Client: The target is a YgjP-like metallopeptidase domain-containing protein from Ferrovum sp.

Target sequence: MRLSLDSGPTRLEGEVLYLNPGRGDITVALQRWYQAQALPFFLPRVAHYAGQLGVPLPAVALSNARRRWGSCHARGMIRLNWRLLKASLAEMDYVIAHEVAHLRHMNHGPTFRETLQCLYPNHAEAHRTLRERGFLYHAF

Starting nanobody: QVQLQESGGGLVQAGGSLRLSCAASGSISSNYSMTWYRQAPGKQREWVATMDHKDQTIYASSVEGRFTLSRDNAKNTVYLQMNSLKPEDTAVYYCNLLLNGKDYWGQGTQVTVSS

Folding the sequences together gives this model.
């Protein structure tokens, strides 16, 4: 994705984001755009993995955490880092499937690992690339 | 391997109704999720609604109460019933099927709502 500054409405067309920061900081405007896009983009994918697991659709919220990509509360709320929108679909799906698996298994024991394998068989590769590339997504 | 075909778009007056169809062809298991997106000219693609394999549904706030998803398993088809249409619902509507970590997209169907 390439960035272009523009005076019209902020929009993504093809590979170009035409960003209107107004009088504000470009980085702040870009972050706000990512945050506004994130939940609508994550929700269908959360619904998909929750359905495969056979659990009710969980509550989903955004996270601005600097040290993790997602979390799952014991009562079933999932939080997803808005910066996942910068990641690949494979990396995003890995994180979403991982947090959905916690709806059944709060620890990372054998049953959790089996569930994650069923939800997202390519989880190991996606986890590896996310560790390698994650610093890029956190650059702001 | 999986192909999607949207249909049912067209021109309708504000307040009217349309029913969109998304038919899946090819070898497909029942554990898919089906999502409708829409894109108006010069705007970013917008999520509309999602149905999982257990027929649980979620809707964007802009369409909740007006749009309803349903499924015909015999035809491998998901429907989007759109009621109380507004000019701001004008867009190309795309269906997306998510199965085994892979996205499949249809070509889109145009919906135009006149005032």
């Amino acid at each position: 994705m390439r960035l272009s500054l523009d005076s019209g409405p902020t929009r993504l067309e093809g590979e170009v984001l035409y960003l209107n920061p107004g009088r504000g900081d470009i980085t702040v405007a870009l972050q706000r755009w990512y945050q506004a896009q994130a939940l609508p983009f994550f929700l269908p994918r959360v619904a998909h993995y929750a359905g495969q697991l056979g659990v009710p659709l969980p509550a989903v919220a955004l996270s601005n955490a600097r040290r993790r990509w997602g979390s799952c509360h014991a009562r079933g709320m999932i939080r997803l880092n808005w910066r996942l929108l910068k990641a690949s679909l494979a990396e995003m799906d890995y994180v979403i499937a991982h947090e959905v698996a916690h709806l059944r298994h709060m620890n990372h024991g054998p049953t959790f690992r089996e569930t994650l394998q069923c939800l997202y068989p390519n989880h190991a590769e996606a986890h590896r690339t996310l560790r390698e590339r994650g610093f890029l997504y956190h650059a702001f | 391997q999986v192909q999607l075909q949207e249909s049912g778009g067209g021109l309708v007056q504000a307040g009217g109704s349309l029913r969109l169809s998304c038919a899946a062809s090819g070898s497909i298991s029942s554990n898919y999720s089906m999502t409708w997106y829409r894109q108006a000219p010069g705007k970013q693609r917008e999520w509309v609604a999602t149905m999982d394999h257990k027929d649980q549904t979620i809707y964007a706030s802009s369409v909740e109460g007006r749009f309803t998803l349903s499924r015909d398993n015999a035809k491998n088809t998901v429907y989007l019933q759109m009621n109380s249409l507004k000019p701001e619902d004008t867009a190309v509507y795309y269906c997306n099927l998510l199965l085994n970590g892979k996205d499949y997209w249809g070509q889109g169907t145009q919906v135009t709502v006149s005032s």

Consultant: All the structures and changes in binding discussed here are predictions, not measurements.

Client: Numbering each chain sequentially, the first nanobody mutant has T50Q and L98V. T50 in CDR2 rests on target P44, while L98 in CDR3 lies against target R45 and H48, its backbone hydrogen-bonding to H48. What happens?

Consultant: Predicted affinity decreases, so the starting design remains the template, the best so far. No reliable pose emerges. Glutamine may be too long for the space over the proline, or valine too short to replace leucine.

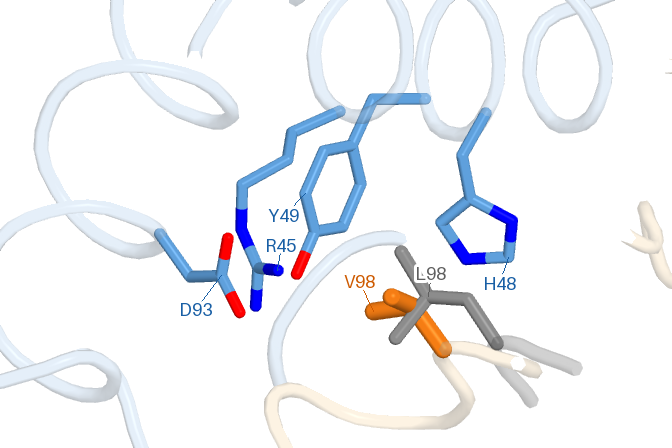
L98V, with the old side chain gray, the new one orange, and target R45, H48, Y49 and D93 blue. Each close-up shows one of several predicted models, with close polar atoms joined by dashes; the discussion ignores those that don't recur across predictions.

Client: What about H53Q with D103G? Binder H53 in CDR2 touches target G51 and Q52 and hydrogen-bonds to the G51 backbone. Binder D103 in CDR3 forms a salt bridge with target R45.

Consultant: The pair is expected to hurt. The mutant's placement is uncertain, but glycine cannot form a salt bridge, which is one likely cost.

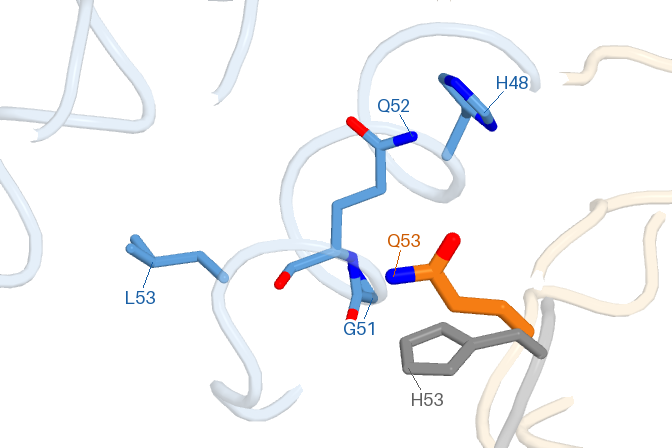
H53Q laid onto the template's pose, near target H48, G51 and Q52.

Client: And L98G with G101E, both in CDR3? L98 contacts target R45 and H48, while G101 only grazes target Y49, D93 and Y120.

Consultant: They are predicted to diminish binding, with no dependable pose. Glycine removes leucine's packing surface, and the glutamate might be repelled by target D93.

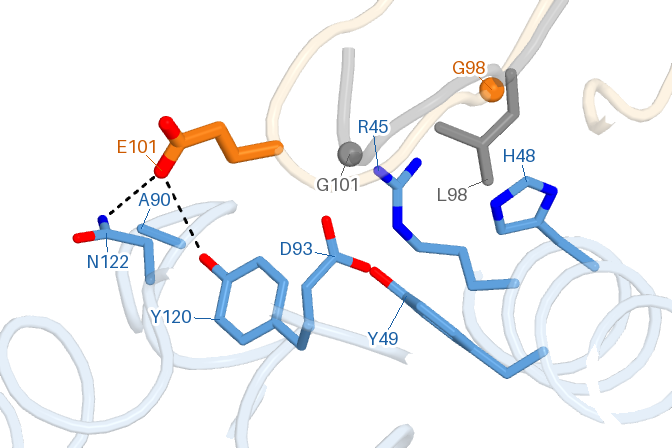
G101E and L98G beside target R45, H48, Y49, D93 and Y120.

Client: Next come S33N and L98Q. Binder S33 in CDR1 touches and hydrogen-bonds to target H48, a partner it shares with binder L98.

Consultant: Predicted affinity falls. The new contacts are unclear, though altering both neighbours of that histidine may spoil the fit around it.

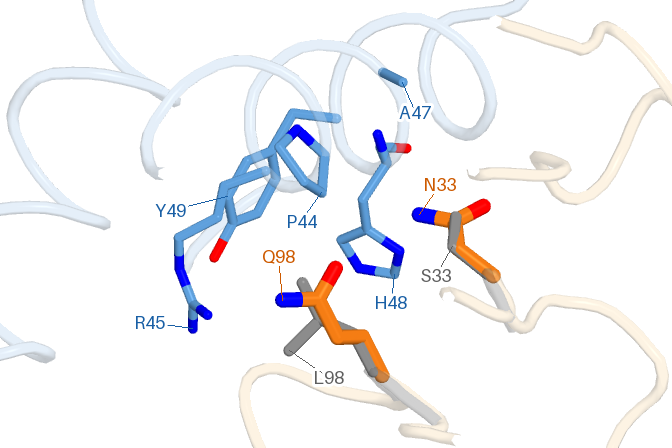
L98Q and S33N overlaid on the template's pose, with target P44, R45 and H48.

Client: How do K54R and I58F fare in CDR2? K54 brushes target G51 and G54, and I58 sits against target L43 and L57.

Consultant: They are predicted to be damaging, and no convincing complex results. A rigid phenyl ring may fit the two leucines less well than isoleucine does.

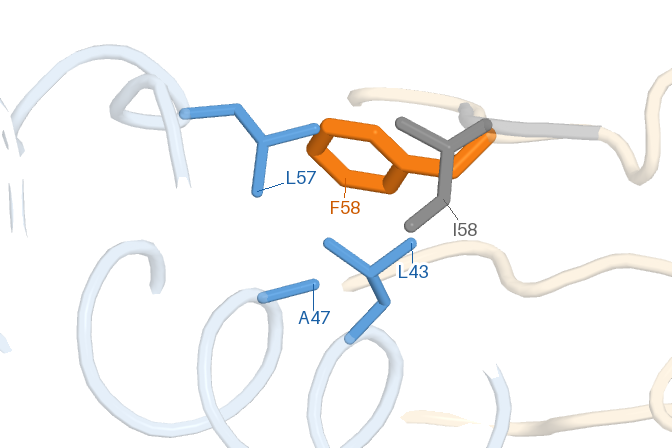
I58F placed on the template's pose, near target L43, A47 and L57.

Client: Take S33R with D52L. Binder S33 hydrogen-bonds to target H48, and D52 in CDR2 lies against target G51.

Consultant: This is expected to hurt binding. Without a trustworthy pose, I can only suggest that arginine crowds the histidine or that branched leucine suits the helix surface poorly.

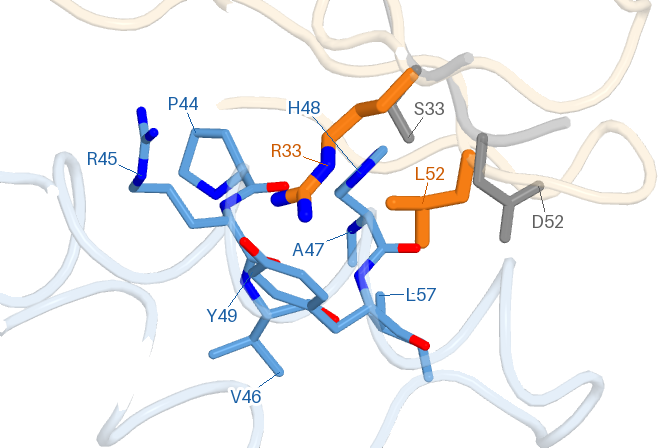
S33R and D52L laid onto the template's pose, with target P44, A47, H48 and L57.

Client: What of D52Y with K54G? Binder D52 contacts target G51, while binder K54 only skims target G51 and G54.

Consultant: Predicted affinity increases greatly, and this mutant becomes the template. Y52 covers target A47 as well as G51, binder G54 makes no lasting contact, and binder H53 loses its contact with target Q52. Alanine and glycine leave a flat, uncharged patch on a helix, which plausibly suits a ring better than a carboxylate. Removing the lysine may also help the loop settle, so neither mutation gets sole credit.

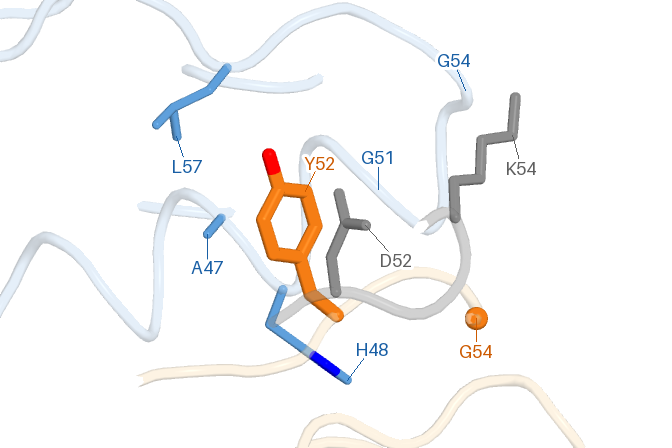
D52Y and K54G with target A47, H48, G51, G54 and L57.

Client: On that template, consider H53F and D103Q. Binder H53 touches target G51 and hydrogen-bonds to its backbone. Binder D103 pairs with target R45 and touches target L89.

Consultant: The combination is predicted to be very damaging, leaving the pose unresolved. Phenylalanine's side chain cannot hydrogen-bond and glutamine has no charge, so both polar attachments probably suffer.

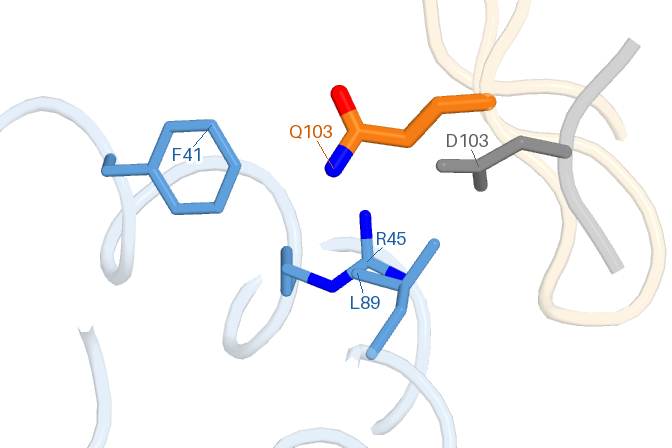
D103Q near target F41, R45 and L89.

Client: And Y52G with L98Q? Binder Y52 covers target A47 and G51, and binder L98 leans on target R45 and H48.

Consultant: Predicted affinity drops sharply. G52 has no stable contact, and Q98 keeps target H48 but loses R45. Thinner packing in both loops is the likely cause.

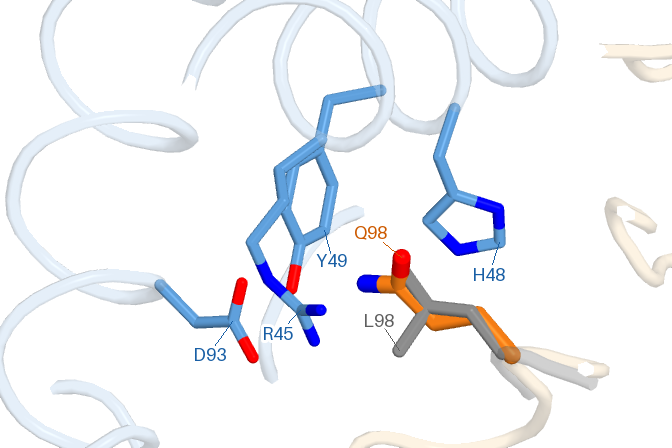
L98Q beside target R45, H48, Y49 and D93.

Client: Suppose CDR3 takes L98V and D103I. L98 touches target R45 and H48, while D103 bridges to R45 and touches target L89.

Consultant: That is expected to hurt badly. The mutant cannot be placed reliably, perhaps because the target's arginine loses its charge partner while its packing partner gets shorter.

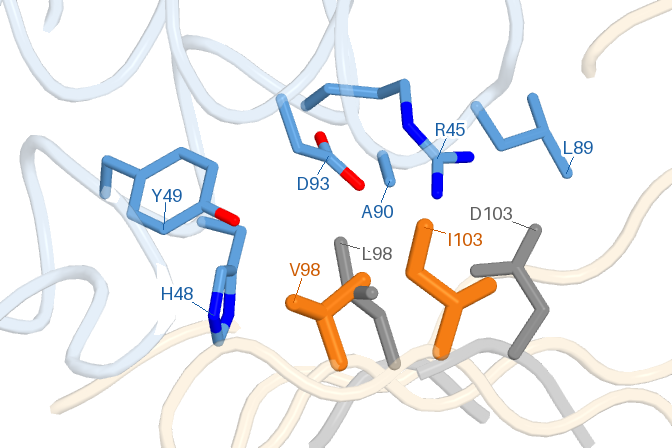
L98V and D103I with target R45, H48, L89 and D93.

Client: How about T50L with D103Y? Binder T50 rests on target P44, and binder D103 meets target R45 and L89.

Consultant: A large decrease in affinity is predicted, with no clear binding geometry. Tyrosine cannot replace the negative charge, and leucine may be too bulky against the proline.

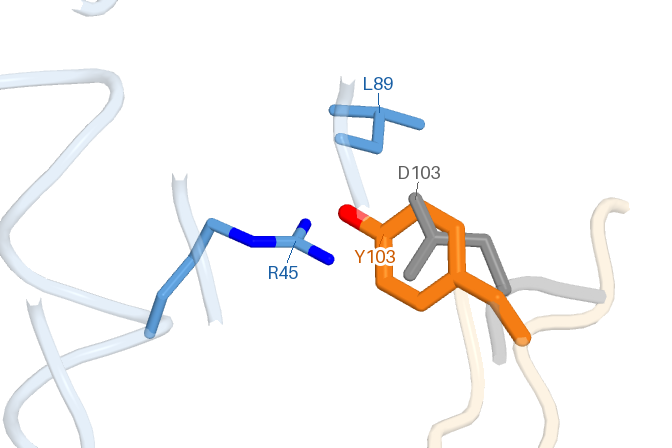
D103Y overlaid on the template's pose, beside target R45 and L89.

Client: Then G101R with D103N? Binder G101 lightly touches target Y49, D93 and Y120, and binder D103 holds the salt bridge to target R45.

Consultant: These are predicted to diminish binding strongly. Arginine could in principle pair with target D93, but no credible pose supports that. Asparagine keeps aspartate's size, which suggests the charge matters, although crowding by the arginine could also be responsible.

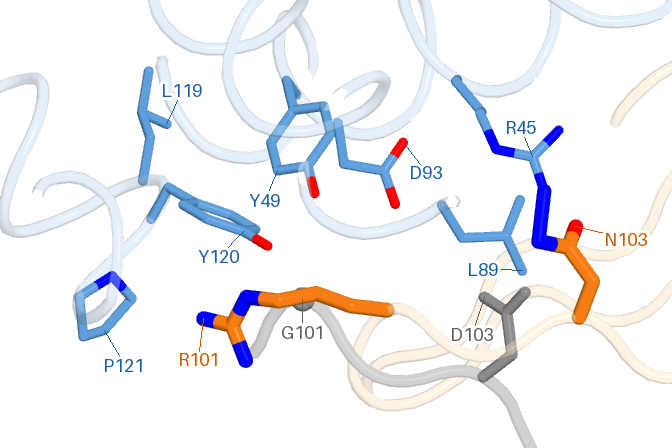
G101R and D103N among target R45, Y49, L89, D93 and Y120.

Client: What do Y52L and L98I do? Binder Y52 lies over target A47 and G51, and binder L98 over target R45 and H48.

Consultant: Predicted affinity decreases steeply, and the new contacts are uncertain. Both replacements are hydrophobic, so shape may be the issue: leucine lacks the flat ring, and isoleucine branches close to the backbone.

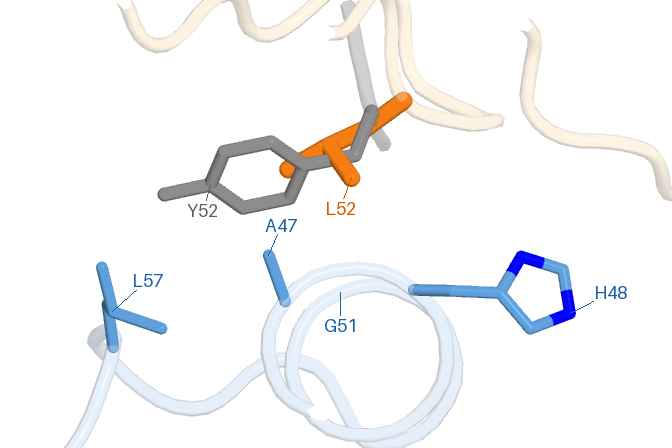
Y52L near target A47, H48, G51 and L57.

Client: And Y52L paired with H53N? Both original residues touch target G51, with binder H53 hydrogen-bonding to its backbone.

Consultant: This too is predicted to be highly damaging, with no settled pose. Asparagine may fall short of that backbone. Leucine at binder position 52 keeps appearing in poorer mutants, though always alongside another mutation.

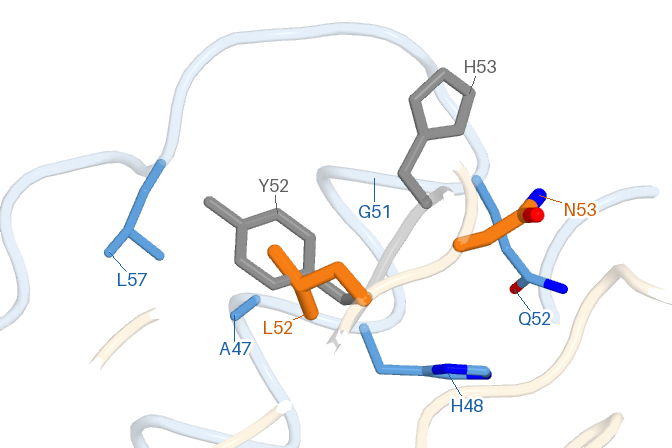
Y52L and H53N with target A47, H48, G51 and Q52.

Client: What about Y52T with L98M? Binder Y52 contacts target A47 and G51, and binder L98 contacts target R45 and H48.

Consultant: The pair is predicted to boost binding, and this becomes the template. T52 touches target A47, and M98 keeps both of leucine's partners. Binder Q56 now hydrogen-bonds to the backbone of target V55 and L57 and rests on target P56. Meanwhile, binder H53 stops packing against target G51, and binder I58 leaves target L57. The smaller threonine may let CDR2 shift toward the target's loop, while flexible methionine may accommodate the move. Their contributions cannot be separated.

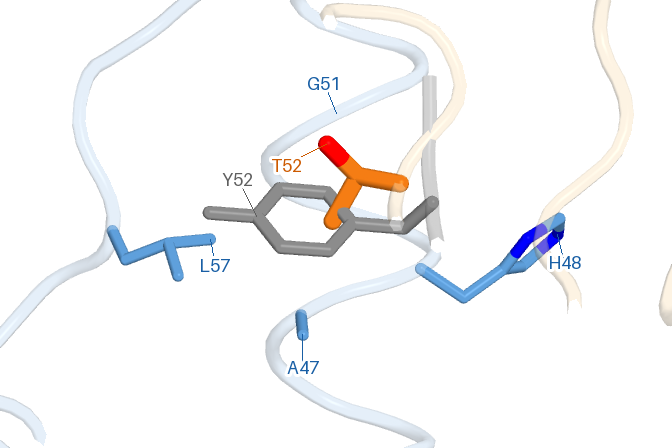
Y52T beside target A47, H48, G51 and L57.

Client: From there, consider S33G and T52I. Binder S33 hydrogen-bonds to target H48, and binder T52 touches target A47.

Consultant: They are expected to hurt considerably, and the pose becomes unreliable. Both remove a hydroxyl. Losing serine's hydrogen bond is a plausible cause, as is isoleucine's extra bulk.

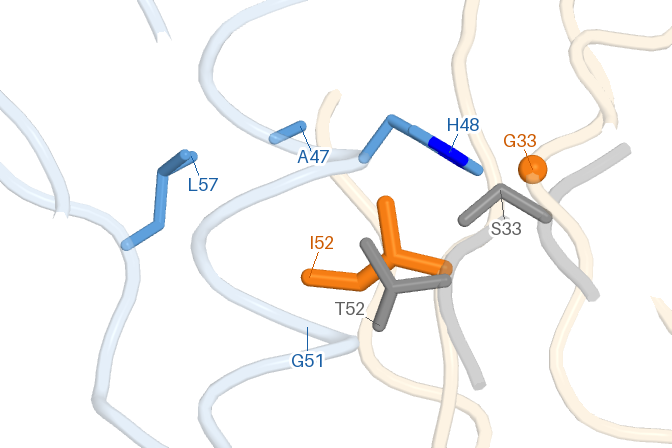
T52I and S33G with target A47, H48, G51 and L57.

Client: And I58L with M98N? Binder I58 sits against target L43, and binder M98 against target R45 and H48.

Consultant: Predicted affinity falls a long way, so the template stays. L58 still touches target L43. N98 touches and hydrogen-bonds to target H48 but loses R45. The hydrogen bond seemingly fails to repay the lost packing, though the changed shape at binder position 58 may contribute.

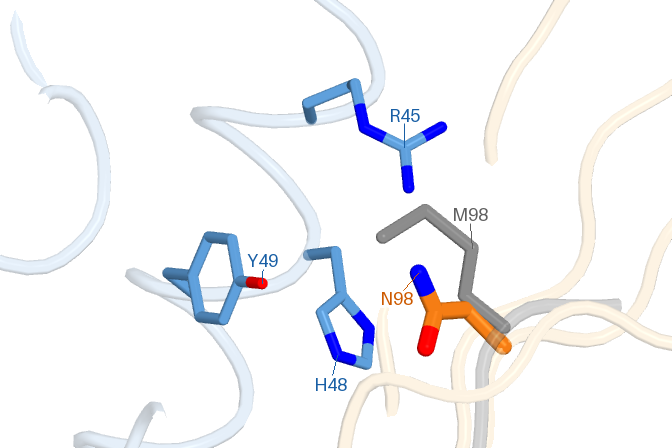
M98N near target R45, H48 and Y49.

Client: Which design is best overall?

Consultant: The one carrying D52T, K54G and L98M relative to the start, over which its predicted affinity is much increased.

Its sequence is: QVQLQESGGGLVQAGGSLRLSCAASGSISSNYSMTWYRQAPGKQREWVATMTHGDQTIYASSVEGRFTLSRDNAKNTVYLQMNSLKPEDTAVYYCNLMLNGKDYWGQGTQVTVSS

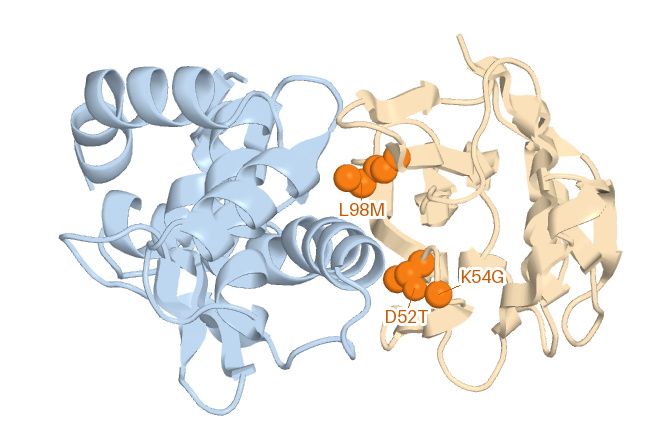
The whole final complex, with the target pale blue, the binder pale orange and side chains that differ from the start as orange spheres.

Client: What does this target want from a binder?

Consultant: The predictions favor a close fit along the target helix bearing P44, R45, A47 and H48. On the binder, that means a long nonpolar side chain at 98, methionine or leucine, spanning target R45 and H48, and a negative charge at 103 facing R45. Small hydroxyl-bearing residues complete the fit: binder S33 at target H48, binder T50 at target P44, and binder T52 at target A47. Tyrosine also serves at 52, and both favorable choices there come with glycine at binder position 54.

Around that core, binder Q56 hydrogen-bonds to the target's loop backbone, binder N31 to target Q52, and binder I58 touches target L43. In the framework, W47 covers target P40, L43 and P44, and Q44 meets target L12 and Q37. Of these, only I58 is tested by mutation.

The predictions disfavor mutants that remove the charge at binder position 103, put short, polar or beta-branched residues at 98, replace S33, H53 or I58, enlarge T50 or G101, or place leucine, isoleucine or glycine at 52. Because the mutations all come in pairs, each single-position preference remains an inference.